The target is the PH domain of FYVE, RhoGEF and PH domain-containing protein 3 from Pongo abelii.

Target sequence: PSLLCGPLRLSESGETWSEVWAAIPMSDPQVLHLQGGSQDGWLPRTIPLPSCKLSVPDPEERLDSGHVWKLQWAKQSWYLSASSAELQQRWLETLSTAAR

Starting nanobody, numbered sequentially along the chain: AVQLQASGGGFVQPGGSLRLSCAASGFTFSLYSMGWFRQAPGKEREFVSAILPFSGTTYYADSVKGRFTISRDNSKNTVYLQMNSLRAEDTATYYCARWIYLFGEDILAEEDVSVWGQGTQVTVSS

This is the structural model for those sequences.
């Protein structure tokens, strides 16, 4: 069981987006699991949220997907995109709580 | 356009109170850390207070702890600074600020402010 899980879109550049399954498990609620297809050179990840920075890009950055946030960890960055503003807010609230 | 509009400044005697307001527009206010800096003539701008999104955790400069209270109202897209027991040293232009980061280590540095308001003048004098 998860505190929150569901599909998101993920991009390293903001230009090329892949679909991923994201989860914050109840058994370890300070991590974010990202699992997607194995194409395009990225792999499933377990990301320790207290070690991350998170920001929301300004609209002027003109990303190709909406409802976006940027997650930074260990000198890597990812853009994540939810399908709606409501889901974006739920993810950001849950991630912020989990990162405490 | 992203905009922060600060108001509520004025002239007050020592020991008095003022409440500053900062109305935000052009972005989803509830997602961001918000706060206040101030700058007195001839001095560098300094941090006053911040309030985080979601948790509502607050931070204060040592010089204002116990006298100032920051709060936010997400339904009105507004952050407030209640200033009590004002002193002459509090005289400054007060600037509303929005930071770029929602969480992380050392996220409330002045360099990480993404939007500034134009400021409101607070003058404490007898």
């Amino acid at each position: 069981p998860s505190l929150l899980c569901g599909p998101l879109r993920l991009s390293e550049s903001g230009e090329t987006w892949s679909e991923v399954w994201a989860a914050i498990p109840m058994s370890d609620p300070q991590v974010l699991h990202l699992q997607g297809g194995s194409q395009d050179g990225w792999l499933p990840r377990t990301i320790p949220l207290p070690s991350c920075k998170l920001s929301v890009p300004d609209p002027e950055e003109r990303l190709d997907s909406g409802h976006v946030w940027k997650l930074q960890w260990a000198k890597q960055s990812w853009y994540l995109s939810a399908s709606s503003a409501e889901l974006q807010q739920r993810w950001l609230e849950t991630l912020s709580t989990a990162a405490r | 356009a992203v905009q922060l509009q600060a108001s509520g400044g004025g002239f007050v005697q020592p020991g008095g109170s003022l409440r500053l307001s900062c109305a935000a527009s052009g972005f989803t206010f509830s997602l961001y850390s918000m706060g206040w800096f101030r700058q007195a003539p001839g001095k560098e701008r300094e941090f006053v207070s911040a309030i985080l999104p979601f948790s509502g955790t607050t931070y204060y400069a040592d010089s204002v702890k116990g006298r100032f209270t920051i709060s936010r109202d997400n339904s009105k897209n507004t952050v407030y600074l209640q200033m009590n027991s004002l002193r002459a040293e509090d005289t400054a232009t007060y600037y509303c600020a929005r930071w770029i980061y929602l969480f992380g280590e050392d996220i409330l540095a002045e360099e990480d402010v993404s939007v500034w308001g134009q400021g409101t003048q607070v003058t404490v004098s007898s």

Every structure here, and every gain, loss or lack of change in binding, is computed rather than measured.

## Step 1: Ser33 and Leu52

With arginine in place of both Ser33 in the binder's CDR1 loop and Leu52 in CDR2, predicted affinity is about the same. Neither original residue has a steady contact, nor does Arg33. Arg52 lies near the target's like-charged Arg100, which gains a hydrogen bond from binder Ser55, so the effects may cancel. The starting sequence remains the working design.

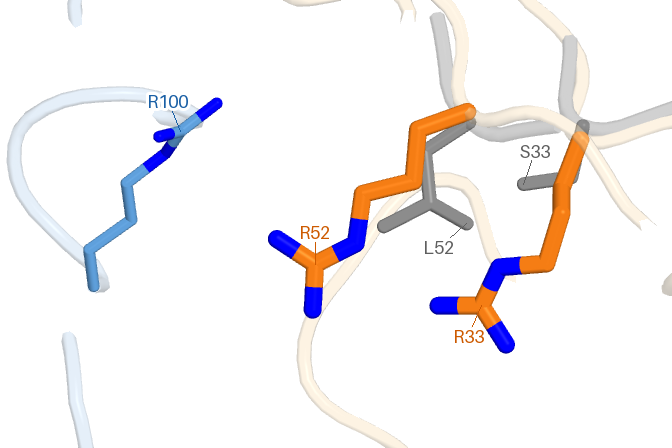
Arginine in place of Ser33 and Leu52, with old side chains gray, new ones orange and target Arg100 blue. Throughout, dashed lines are the polar contacts of just the one model drawn; a bond that most other predictions lack is treated as absent in the text.

## Step 2: Gly104

Leucine in place of Gly104, in CDR3, weakens predicted binding. Glycine grazes target Cys52 and Lys53, whereas leucine finds no lasting partner, and neighboring binder Phe103 loses its backbone hydrogen bond to target Leu54. The added bulk may distort the loop.

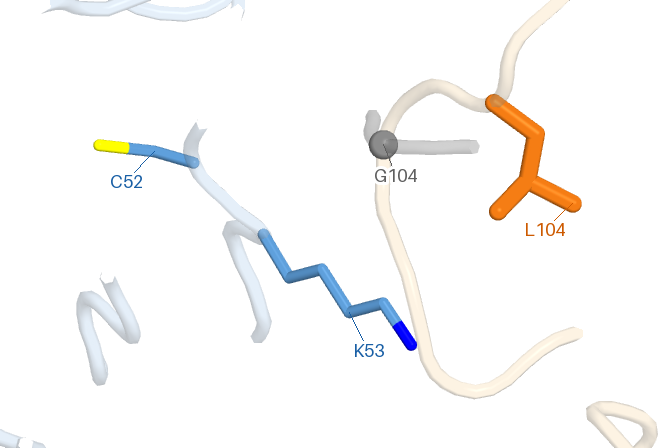
Leucine in place of Gly104, with target Cys52 and Lys53.

## Step 3: Phe54 and Arg98

Tyrosine in place of Phe54 in CDR2 and histidine in place of Arg98 in CDR3 leave predicted affinity essentially unchanged. The ring trades target Leu92 and Glu93 for Arg100, and the salt bridge to target Asp58 disappears. A new hydrogen bond from binder Thr28 to target Gln89 may compensate. Neither mutation is kept.

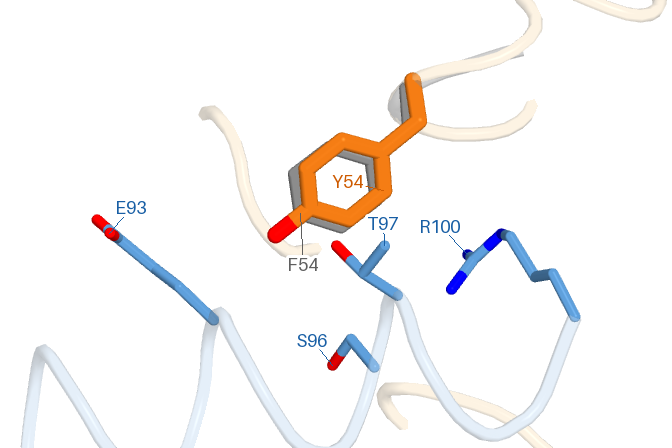
Tyrosine in place of Phe54, with target Glu93, Ser96 and Arg100 and the old binder laid onto the new pose.

## Step 4: Phe103

With aspartate in place of Phe103 in CDR3, predicted affinity falls. Phenylalanine rests against target Cys52, Leu54, Leu95, Ser96 and Ala99, while the variant cannot be placed reliably. A charge is probably costly in this largely nonpolar site.

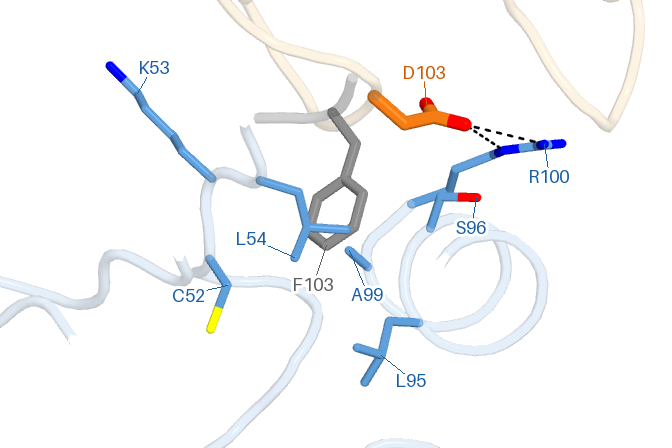
Aspartate in place of Phe103, with target Cys52, Leu54, Leu95, Ser96 and Ala99.

## Step 5: Ile100

Threonine in place of Ile100, in CDR3, strengthens predicted binding. Isoleucine only brushes target Leu54, Ser55 and Val56, and the smaller, more polar threonine brushes the first two. These contacts do not explain the gain. Thr100 joins the working design.

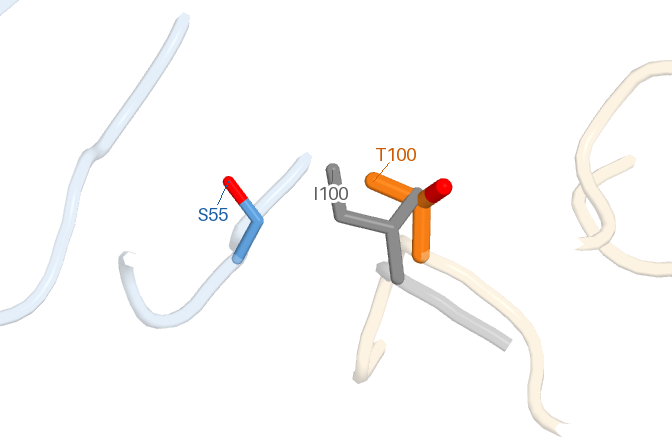
Threonine in place of Ile100, with target Ser55.

## Step 6: Leu102 and Gly104

CDR3 takes phenylalanine in place of Leu102 and serine in place of Gly104, and predicted affinity falls sharply. Leucine pairs its backbone with target Leu54 and nestles against Leu54, Ser55, Val56 and Leu92. The variant has no dependable pose. Both residues grow, so crowding is plausible, but neither can be singled out.

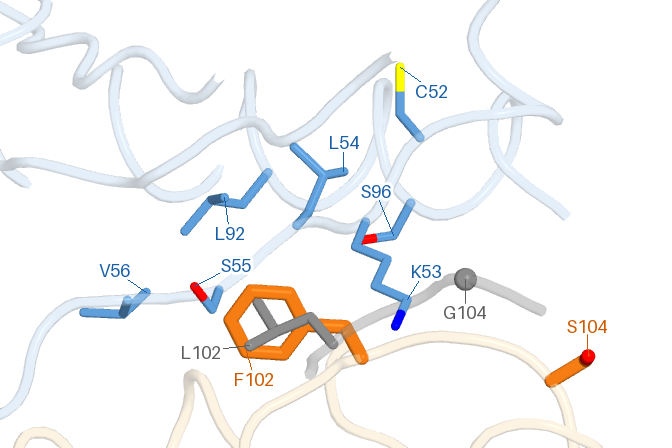
Phenylalanine in place of Leu102 and serine in place of Gly104, with target Cys52 through Val56 and Leu92.

## Step 7: Leu52 and Phe103

With arginine in place of Leu52 in CDR2 and asparagine in place of Phe103 in CDR3, predicted binding is stronger. Position 52 has no steady contact before or after. Asparagine retains part of the ring's packing and hydrogen-bonds to the target backbone at Cys52 and Ala99 as well as Leu54. A neutral amide, both donor and acceptor, may suit these backbone groups, although its share of the gain is not isolated. Both mutations are kept.

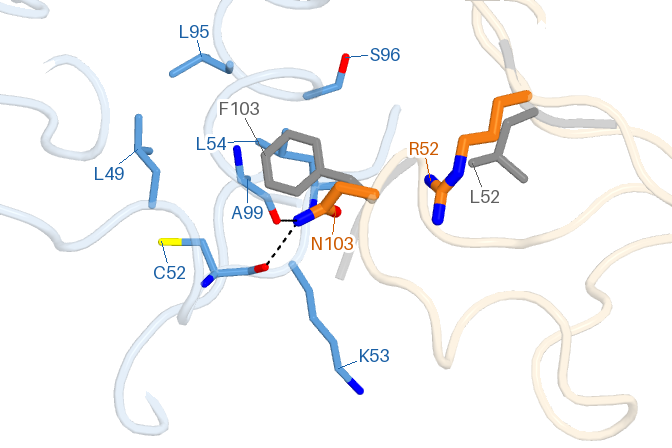
Arginine in place of Leu52 and asparagine in place of Phe103, with target Cys52, Leu54, Ser96 and Ala99.

## Step 8: Asn103 and Gly104

Aspartate in place of both Asn103 and Gly104 makes predicted binding weaker. Position 103 loses its hydrogen bonds to target Cys52 and Ala99, and position 104 its light touch on target Ala99 and Arg100. A carboxylate cannot donate to backbone carbonyls, which may account for part of the loss.

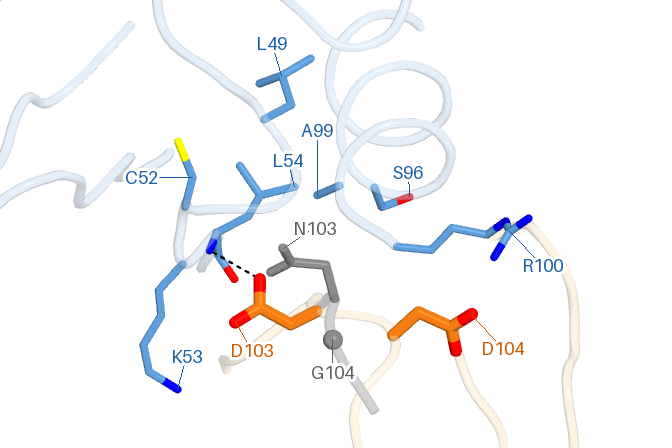
Aspartate in place of Asn103 and Gly104, with target Cys52, Lys53, Leu54 and Ala99.

## Step 9: Phe54

With serine in place of Phe54 in CDR2, predicted affinity holds about level. Packing against target Leu92, Glu93 and Ser96 vanishes, the binder shifts, and its Arg98 loses the salt bridge. New contacts from binder Thr28 and Leu31 to target Gln89 and Glu93 may offset this. The working design retains phenylalanine.

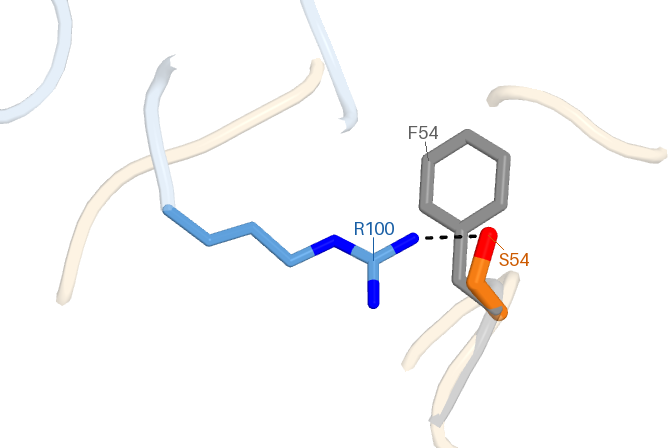
Serine in place of Phe54, with target Arg100 and the old binder laid onto the new pose.

## Step 10: Asn103 and Ser114

With aspartate in place of both Asn103 and Ser114 in CDR3, predicted binding is far weaker. Asp103 gains a salt bridge to target Arg100 but gives up the hydrogen bonds to target Cys52 and Ala99. Position 114 has no steady contact either way. The charge pair seems a poor exchange for the amide, though Asp114 may also contribute.

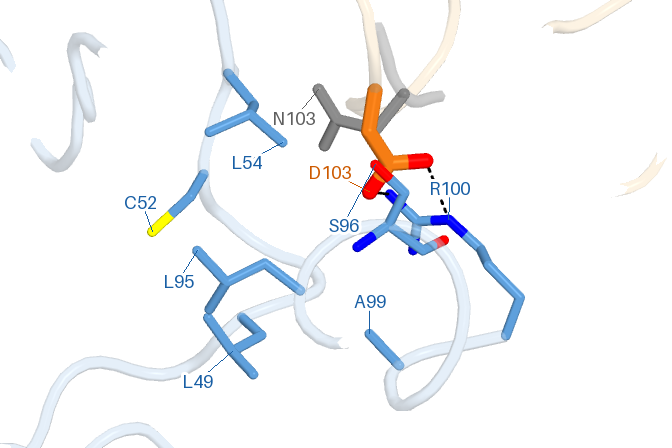
Aspartate in place of Asn103, with target Cys52, Leu54, Ala99 and Arg100.

## Step 11: Ile107

CDR3 takes serine in place of Ile107, and predicted affinity rises. Neither residue contacts the target steadily at this stage. Elsewhere, binder Tyr32 settles against target Val56, while binder Asn103 lets go of target Ala99. The cause of the gain is unclear from these changes. Ser107 is carried forward.

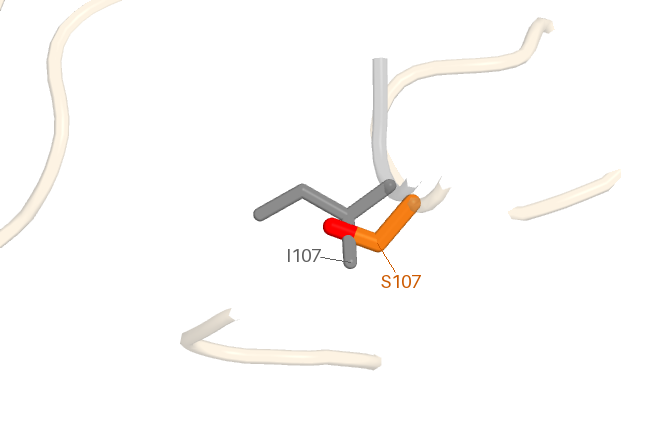
Serine in place of Ile107, with no target residue close enough to draw.

## Step 12: Arg98 and Asn103

Tyrosine in place of Arg98 and isoleucine in place of Asn103, both in CDR3, greatly weaken predicted binding. Tyrosine leans on target Pro59 instead of forming a salt bridge with Asp58. Isoleucine, whose side chain cannot hydrogen-bond, keeps none of asparagine's contacts. Since earlier steps tolerate losing the salt bridge, position 103 is the likelier cause, though it is not isolated.

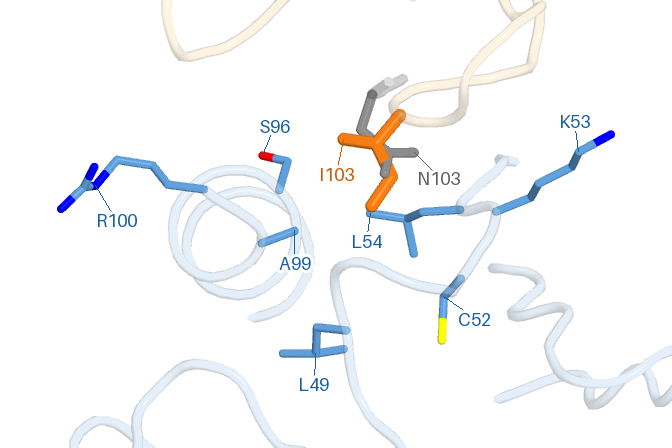
Isoleucine in place of Asn103, with target Cys52, Leu54 and Ser96.

## Step 13: Thr100

With leucine in place of Thr100 in CDR3, predicted affinity falls. Leucine presses on target Ser55, which threonine only skims, but binder Tyr32 loses its packing with target Val56. Threonine outperforms both leucine and isoleucine, suggesting a preference for a smaller or more polar side chain.

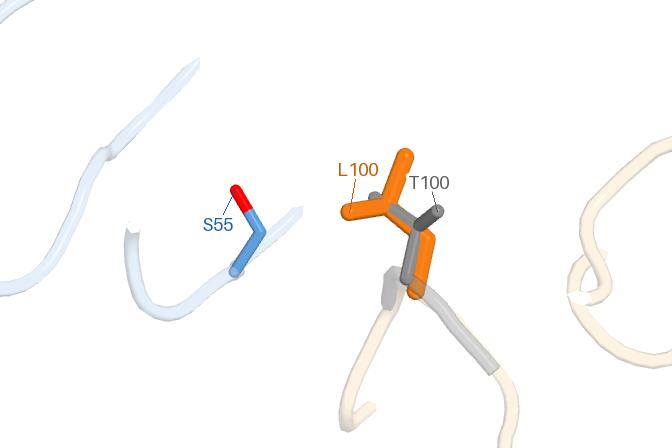
Leucine in place of Thr100, with target Ser55.

## Step 14: Ser33 and Trp99

Arginine in place of Ser33 in CDR1 and phenylalanine in place of Trp99 in CDR3 make predicted binding stronger. Neither position has a steady target contact before or after, so the effect may be an indirect reshaping of the loops. Binder Arg52 now hydrogen-bonds to the backbone of target Ser96, and binder Tyr101 reaches target Gln72. Both mutations enter the working design.

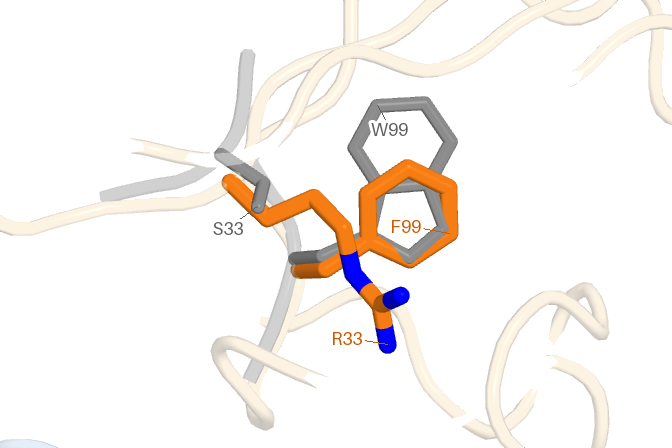
Arginine in place of Ser33 and phenylalanine in place of Trp99, with no target residue near enough to show.

## Step 15: Tyr101 and Asn103

With serine in place of Tyr101 and glutamate in place of Asn103 in CDR3, predicted affinity falls steeply. Tyrosine lies across target Lys53, Ser55 and Gln72, and asparagine bonds to the target backbone, but the variant's placement is uncertain. Removing the ring, replacing the amide with a longer acid, or both could be responsible.

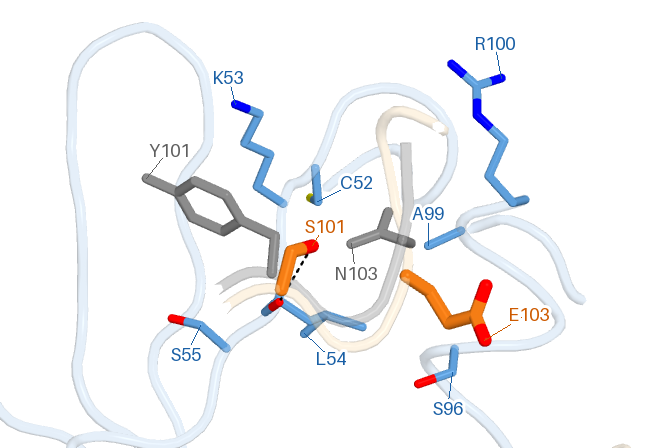
Serine in place of Tyr101 and glutamate in place of Asn103, with target Cys52 through Ser55 and Ala99.

## Step 16: Tyr101 and Leu102

Arginine in place of Tyr101 and methionine in place of Leu102 leave predicted binding much weaker. Arginine loses the ring's contacts with target Ser55 and Gln72 and brings positive charge beside target Lys53. Methionine preserves the backbone pairing with target Leu54. Repulsion is a plausible cause, although methionine's flexibility may also carry a cost.

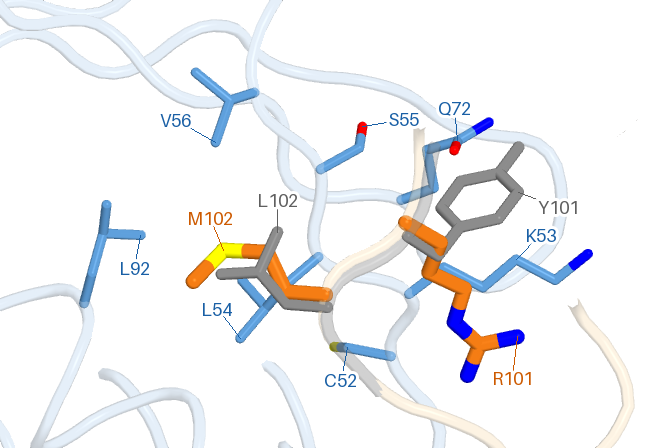
Arginine in place of Tyr101 and methionine in place of Leu102, with target Lys53, Leu54, Ser55 and Gln72.

## Step 17: Phe54 and Leu102

The binder takes tyrosine in place of Phe54 in CDR2 and isoleucine in place of Leu102 in CDR3, and predicted affinity falls a long way. On the target helix, the ring keeps Glu93 but loses Gln89 and Leu92. Isoleucine trades target Ser55 for Leu92, and the hydrogen bonds to target Ser96 and Gln72 disappear elsewhere. Branching near the backbone may disturb CDR3, but the two mutations cannot be separated.

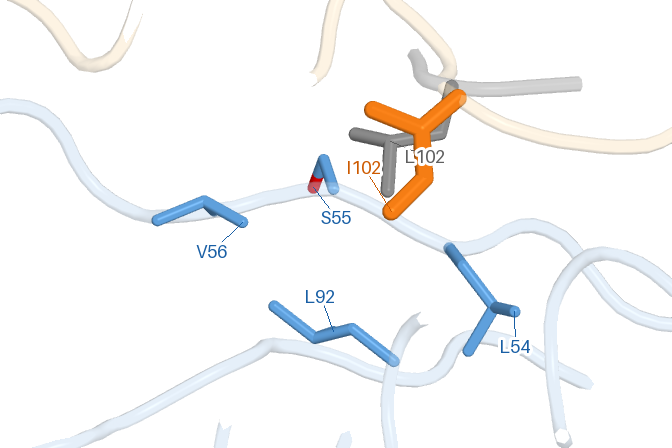
Isoleucine in place of Leu102, with target Leu54, Ser55, Val56 and Leu92.

## Step 18: Tyr101

Phenylalanine in place of Tyr101, in CDR3, makes little difference to predicted binding. The ring still covers target Lys53, Ser55 and Gln72 and loses only the hydrogen bond to Gln72, so the hydroxyl appears dispensable. Tyrosine stays.

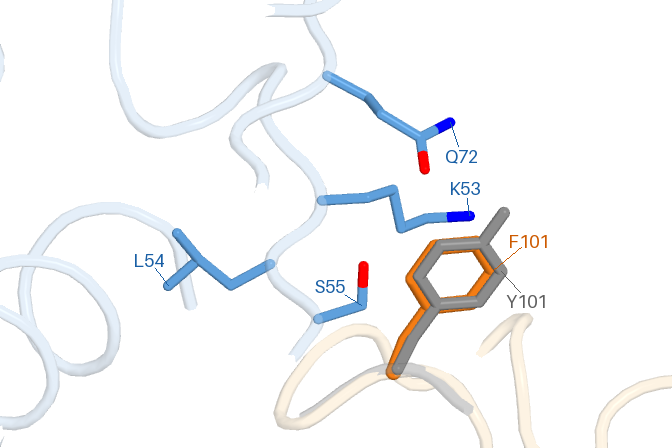
Phenylalanine in place of Tyr101, with target Lys53, Ser55 and Gln72.

## The final design

The best design is the working design from step 14, with far stronger predicted binding than the start. It carries arginine in place of Ser33 and Leu52, phenylalanine in place of Trp99, threonine in place of Ile100, asparagine in place of Phe103 and serine in place of Ile107.

Final sequence: AVQLQASGGGFVQPGGSLRLSCAASGFTFSLYRMGWFRQAPGKEREFVSAIRPFSGTTYYADSVKGRFTISRDNSKNTVYLQMNSLRAEDTATYYCARFTYLNGEDSLAEEDVSVWGQGTQVTVSS

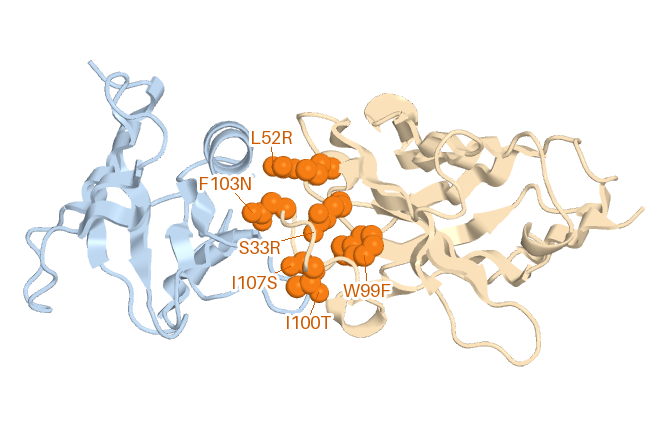
The final complex, with the target pale blue, the binder pale orange and the mutated side chains as orange spheres.

In the confidently modelled interface, CDR3 runs along the target strand from Lys53 to Ser55. The predictions favor an aromatic ring at binder position 101, leucine at 102 pairing its backbone with target Leu54, and a neutral amide at 103 bonding to the target backbone. They also favor glycine at binder position 104 and small polar residues at 100 and 107. Target Lys53 receives a salt bridge from binder Asp106 and a hydrogen bond from binder Ser107.

Around this core, binder Leu31, Arg52 and Phe54 meet the target helix, binder Tyr32 rests on target Val56, and binder Arg98 pairs with target Asp58. The Phe54 ring and the Arg98 salt bridge appear replaceable in earlier designs.

The predictions disfavor acidic residues at binder position 103 and leucine at 100 or 104. On the less direct evidence of paired mutations, they also argue against serine or arginine at 101, isoleucine at 103, and replacing Leu102 even with another hydrophobic residue.